Researcher: The target is a MerR family transcriptional regulator from Pseudomonas aeruginosa.

Target sequence: MKIGELAKLTGLATSRIRFYEASGLIRSQRKANGYRDYAADTVWILELVTGARGAGFSLEEIARLLPSGDGAWQHGELLEGLRRKVAEIEALQRRLEQNKAQLLVAIER

Starting minibinder: MSLRQALIELMEELMDLMEAQGESEREAERIIREAIKLYESGDDEKLFKSLKKVIEKRPNLSEKLKRALEEAEREVERAKAARQ

Here is the predicted structure of the unmutated complex.
Amino acid sequence: MKIGELAKLTGLATSRIRFYEASGLIRSQRKANGYRDYAADTVWILELVTGARGAGFSLEEIARLLPSGDGAWQHGELLEGLRRKVAEIEALQRRLEQNKAQLLVAIER
Amino acid sequence: MSLRQALIELMEELMDLMEAQGESEREAERIIREAIKLYESGDDEKLFKSLKKVIEKRPNLSEKLKRALEEAEREVERAKAARQ
Repeated sequence: MKIGELAKLTGLATSRIRFYEASGLIRSQRKANGYRDYAADTVWILELVTGARGAGFSLEEIARLLPSGDGAWQHGELLEGLRRKVAEIEALQRRLEQNKAQLLVAIER
Repeated sequence: MSLRQALIELMEELMDLMEAQGESEREAERIIREAIKLYESGDDEKLFKSLKKVIEKRPNLSEKLKRALEEAEREVERAKAARQ
């Protein structure tokens, strides 16, 4: 598919898609007419990258979890990494809630 | 490679800042296309200098972008020292 269609399906700017291609997270092939052609599985890869970035993974961490170009991918490692990140976020939420509770006690005294 | 990793992080943080500031798609694409060209050429010091110029012109830099710029600068200096 063309980059314009890929941008519509993923909600990403074309400049960000080209950046991810240059950084090696996705691939394209140039057609004879000069347009870049992206495989259909690129949509899923970009959605994964976007979600993992939002969860606080670095691009280096994400690149290690993506398929190595043969269609096989390390699904279990990705899920475990995401679960570990959720646990970190939950721990931070608990700490912030404890801090809030301590401040409220101090205010009432 | 540490320097190239730092430059990738810097480019991504710059894109995040430009999107947050409502930069036009045309201007953002111009900046990123030039950066990609330099990255693909392997001229990491020239890429850093180009990105630094773009960043220094912008108001209200994010803390993430400031840290990424400082890290990239440290890696550039480390790479220079290693060539001696």

All structures and outcomes here are computed predictions, with nothing measured.

Should Gln5Asn + Glu19Asp + Glu29Tyr be considered a gain-of-binding design?

Modeller: No, it is predicted to lose a great deal of binding. In the parent, the binder's Gln5 hydrogen-bonds to target Glu60, while its Glu19 and Glu29 form salt bridges with target Arg16 and Arg18. Shortening the first two and removing the last one's charge may disrupt these links, but the complex is too uncertain to interpret or to blame any one mutation.

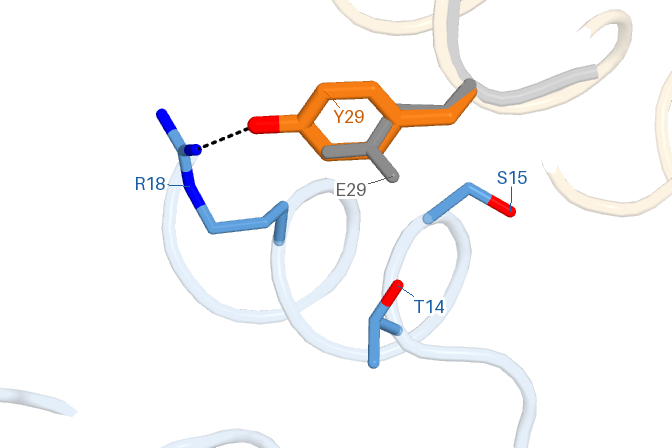
Glu29Tyr near target Thr14, Ser15 and Arg18, with the old side chain gray, the new one orange and target residues blue. Here and below, any dashes link polar atoms that lie close in one sampled model; the text follows the consensus of the predictions, so the two can differ.

Researcher: True or false: Arg33Asp would cost the binder some of its binding.

Modeller: False; it gains predicted binding. Arg33, on the binder's second helix, puts a positive charge beside target Arg18. Aspartate forms a salt bridge there instead, probably turning repulsion into attraction. This becomes the parent.

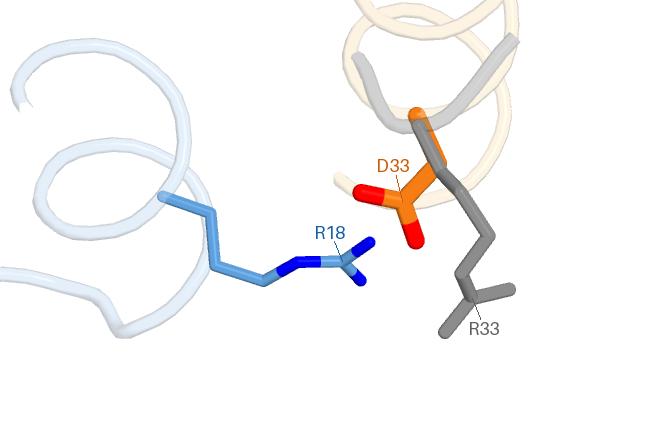
Arg33Asp with target Arg18.

Researcher: Does Met15Ser leave affinity intact?

Modeller: No, predicted affinity drops sharply. Met15, on the binder's first helix, lies against target Arg16 and Phe19. With serine, no reliable bound arrangement emerges; a small polar side chain presumably cannot replace that hydrophobic cover.

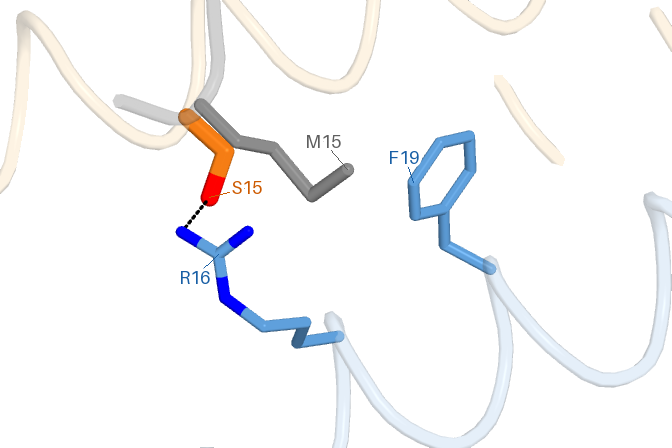
Met15Ser with target Arg16 and Phe19.

Researcher: Does Ile8Leu outperform the parent?

Modeller: Yes, it is predicted to bind better. Both side chains touch target Phe19 and Ser23, but the binder's neighbouring Glu9 now meets target Leu59 and hydrogen-bonds to its backbone. Leucine branches farther from the main chain and may let the first helix settle more snugly. It joins Asp33 in the parent.

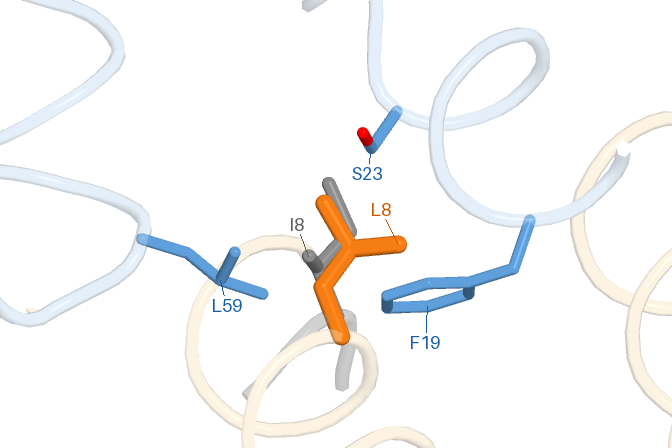
Ile8Leu with target Phe19, Ser23 and Leu59.

Researcher: Should Glu40Ile count as a gain of binding?

Modeller: No, the predicted effect is neutral. Glu40, on the binder's second helix, rests against target Ala22, whereas isoleucine makes no lasting contact. That touch seems dispensable, and the parent stays.

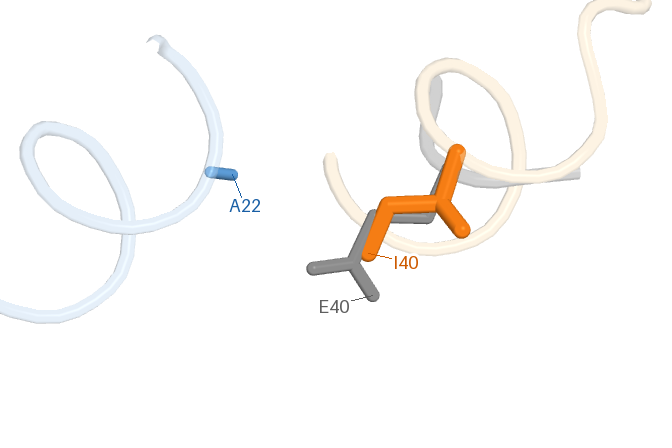
Glu40Ile with target Ala22.

Researcher: True or false: Leu8Lys + Met11Tyr + Glu19Gln would cost binding.

Modeller: True, the predicted loss is large, with no dependable placement on the target. The binder's Leu8 and Met11 both contact target Phe19, and its Glu19 pairs with target Arg16. Putting charge and bulk against the ring while neutralizing the acid could spoil the fit, though the effects cannot be separated.

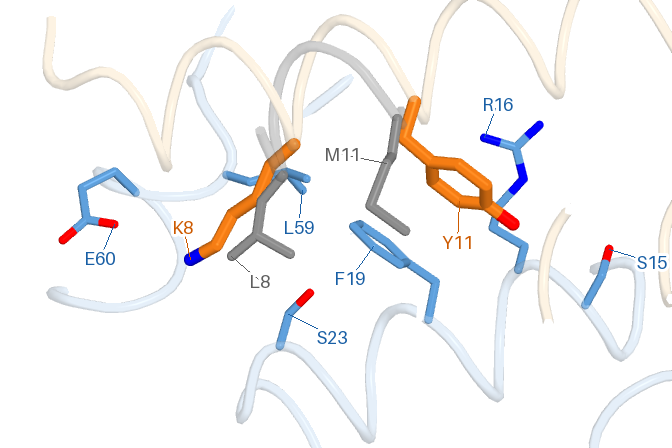
Leu8Lys + Met11Tyr with target Ser15, Arg16, Phe19, Ser23, Leu59 and Glu60.

Researcher: Does Met15Phe preserve affinity?

Modeller: Yes, predicted affinity is intact. Phenylalanine keeps methionine's contact with target Phe19 and meets target Arg16 through a backbone hydrogen bond. Elsewhere, binder Glu9 gains a hydrogen bond to target Glu60's backbone, and binder Glu29 loses one to target Thr14. Another large hydrophobic residue apparently serves equally well, so the parent keeps Met15.

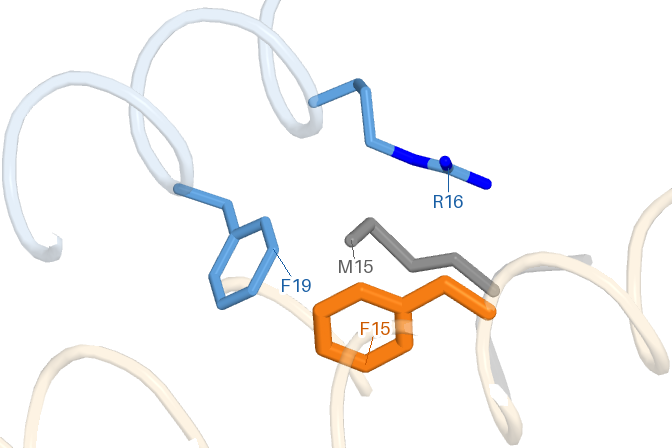
Met15Phe with target Arg16 and Phe19.

Researcher: Does Met15Val bind better than the parent?

Modeller: No, it is predicted to bind far worse. Valine still touches target Arg16 but no longer reaches Phe19. Despite new contacts from the second helix, the binder's Glu9 and Glu12 lose hold of target Leu59, and its Gln5 leaves target Glu60. Together with serine and phenylalanine, this suggests position 15 needs length as well as hydrophobicity.

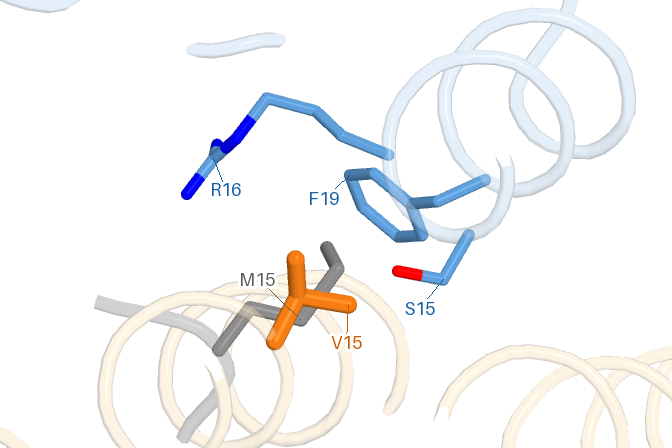
Met15Val with target Ser15, Arg16 and Phe19.

Researcher: Is Leu8Asn + Met15Val + Glu19Ser a gain-of-binding design?

Modeller: No, it loses much of its predicted binding. Binder position 8 moves from target Phe19 and Ser23 to Leu59, position 15 trades target Phe19 for Ser15, and position 19 gives up its salt bridge to target Arg16. Binder Tyr39 now meets Phe19, suggesting a shifted interface. Met15Val alone causes a large predicted loss, so the other mutations' roles are unclear.

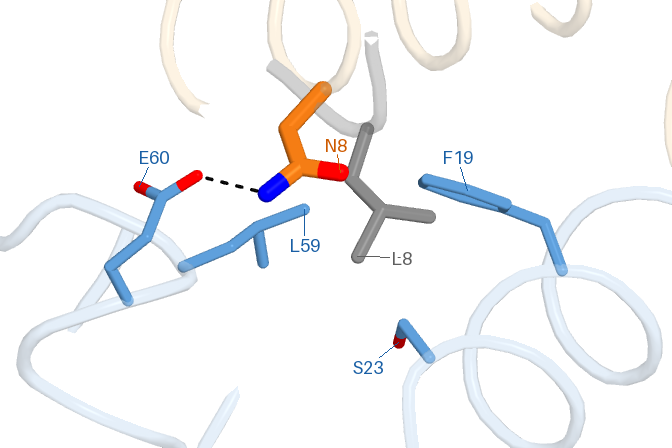
Leu8Asn with target Phe19, Ser23, Leu59 and Glu60.

Researcher: True or false: Glu25Ser would weaken binding.

Modeller: False; predicted binding is retained. Glu25, on the binder's second helix, only grazes target Ala13, and serine has no steady partner, so there is probably little to lose. Binder Glu40 also slips off target Ala22. The parent is unchanged.

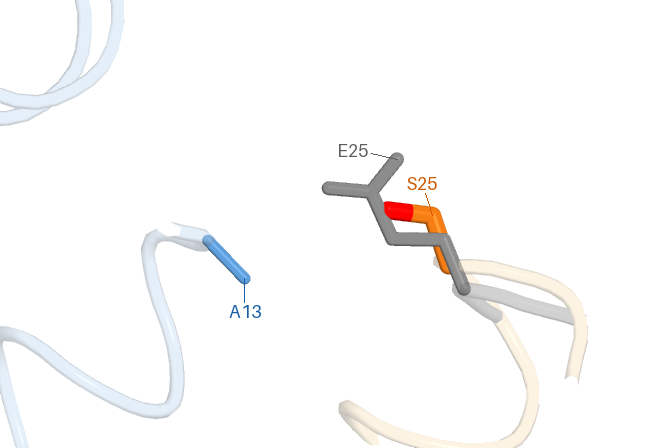
Glu25Ser with target Ala13.

Researcher: Does affinity survive Glu19Asn?

Modeller: Yes, predicted affinity holds, although the salt bridge to target Arg16 disappears, along with binder Glu12's contact with target Leu59 and binder Glu40's with target Ala22. Other acids on the first helix may satisfy Arg16 well enough. With no gain, Glu19 stays.

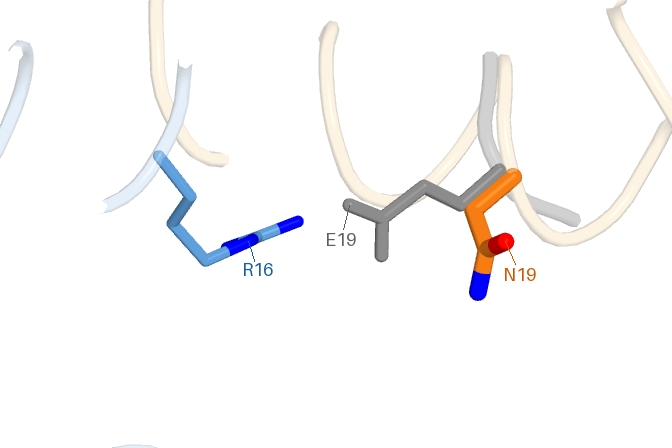
Glu19Asn with target Arg16.

Researcher: Does Gln5Tyr + Glu12Tyr + Glu40Arg outperform the parent?

Modeller: Yes, it comes out ahead in predicted binding. The binder's Tyr5 lies across target Leu59 as well as Glu60, which glutamine already touches. Its Tyr12 keeps contact with target Phe19, Tyr20, Arg53 and Leu59, but gives up glutamate's salt bridges to Arg16 and Arg53 and hydrogen bond to Tyr20. Its Arg40 leaves target Ala22 and sits near target Arg36, a like charge, while its Ile36 picks up Ala22. Added aromatic packing may outweigh the electrostatic costs, but no single mutation can take the credit. All three enter the parent.

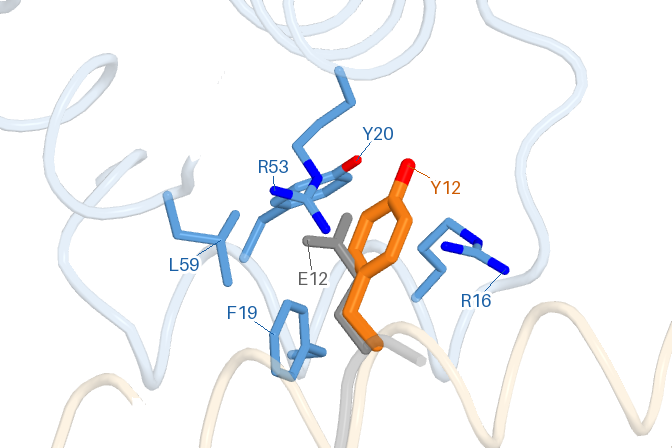
Glu12Tyr with target Arg16, Phe19, Tyr20, Arg53 and Leu59.

Researcher: Should Glu56Ser + Val76Phe + Glu77Arg be considered a gain of binding?

Modeller: No, it is neutral in the predictions and is not kept. These positions, on the binder's third and fourth helices, have no persistent target contact before or after. Binder Glu29 newly touches target Ser15, without evident benefit.

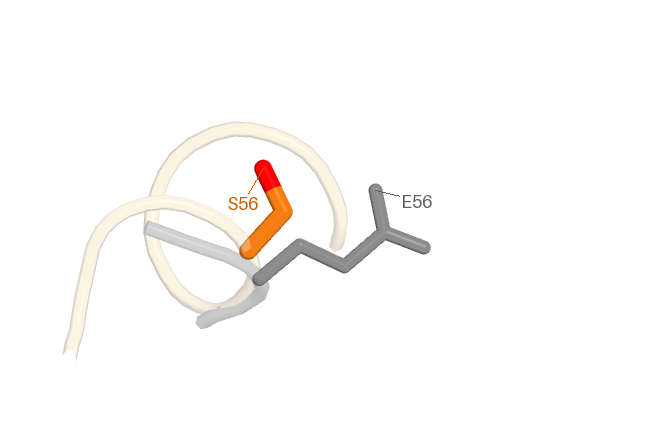
Glu56Ser, with no target residue close enough to draw.

Researcher: True or false: Asp16Asn + Tyr39Phe + Glu77Arg would cost some binding.

Modeller: False; modelled binding is about the same. Binder position 16 exchanges its salt bridge to target Arg16 for a hydrogen bond, which may be an adequate substitute. Position 39 just brushes target Ala22 either way, position 77 stays out of contact, and binder Tyr12 loses target Leu59. The parent stands.

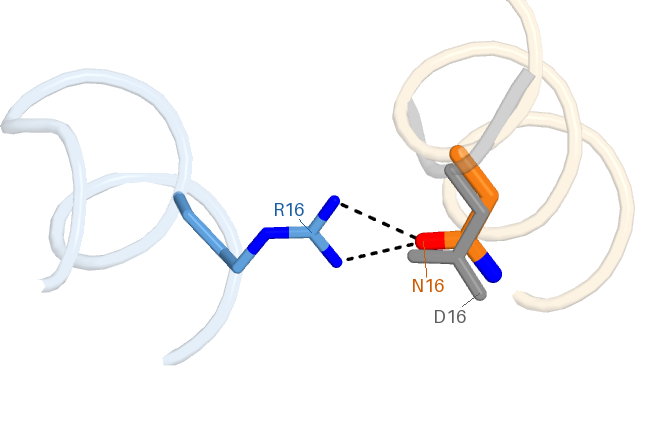
Asp16Asn with target Arg16.

Researcher: Does Met1Pro leave affinity intact?

Modeller: Yes, affinity is expected to stay level. Either residue at the binder's tip only skims target Glu60, likely too lightly to matter. Binder Tyr5 adds a contact with target Ala63, but the mutation is not retained.

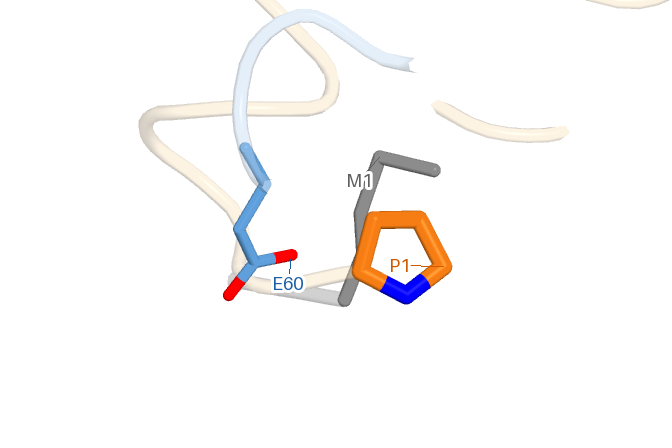
Met1Pro with target Glu60.

Researcher: Does Tyr12Glu outperform the parent?

Modeller: No, they are predicted to perform alike, so Tyr12 stays. Glutamate restores the salt bridges to target Arg16 and Arg53 and the hydrogen bond to Tyr20, and still touches Phe19. It loses target Leu59, and binder Glu13 no longer pairs with Arg53. Charge pairing and aromatic packing seem interchangeable here, which suggests the earlier gain owes more to binder position 5 or 40.

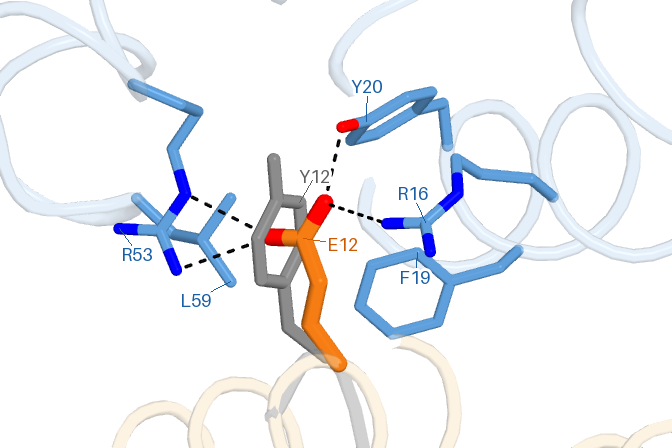
Tyr12Glu with target Arg16, Phe19, Tyr20, Arg53 and Leu59.

Researcher: Does Val76Phe alone count as a gain of binding?

Modeller: No, predicted binding is essentially unchanged, and it is not adopted. Neither side chain engages the target from the fourth helix. Binder Glu29 and Arg40 gain contacts with target Ser15 and Ala22, respectively, with no clear link to the mutation.

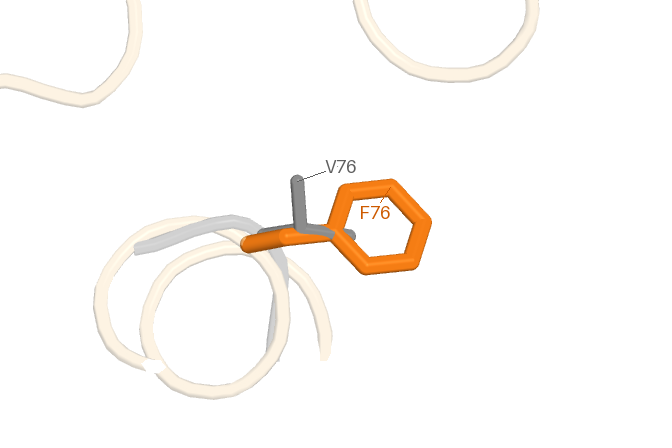
Val76Phe, with no target residue near enough to draw.

Researcher: Which design is best overall?

Modeller: The one carrying Gln5Tyr + Ile8Leu + Glu12Tyr + Arg33Asp + Glu40Arg. It has a confidently modelled interface and is predicted to bind far better than the start.

Final sequence: MSLRYALLELMYELMDLMEAQGESEREAERIIDEAIKLYRSGDDEKLFKSLKKVIEKRPNLSEKLKRALEEAEREVERAKAARQ

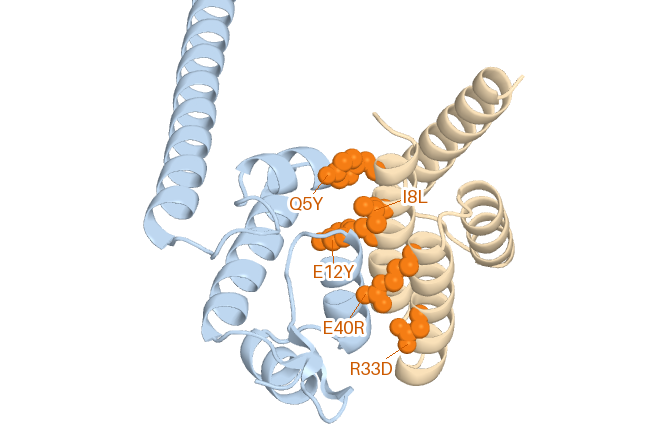
The final complex, with the target pale blue, the binder pale orange and side chains that differ from the start as orange spheres.

Researcher: What does this target want from a binder?

Modeller: The predictions favor hydrophobic cover for target Phe19, supplied by binder positions 8, 11, 12, 15 and 36. Leucine is preferred over isoleucine at 8, and 15 needs a large hydrophobic residue such as methionine or phenylalanine. Position 12 takes tyrosine or glutamate. Binder Tyr5 and Glu9 extend the interface over target Leu59, though their separate contributions are untested.

Around that patch, the predictions favor acids facing the target's arginines: binder Asp33 for Arg18, Asp16 and Glu19 for Arg16, and Glu9 and Glu13 for Arg53. Asparagine is tolerated at 16 or 19, each tried with the other acid in place. They disfavor arginine at 33, short side chains at 15 and, less certainly because it appears only in combinations, a polar or charged residue at 8.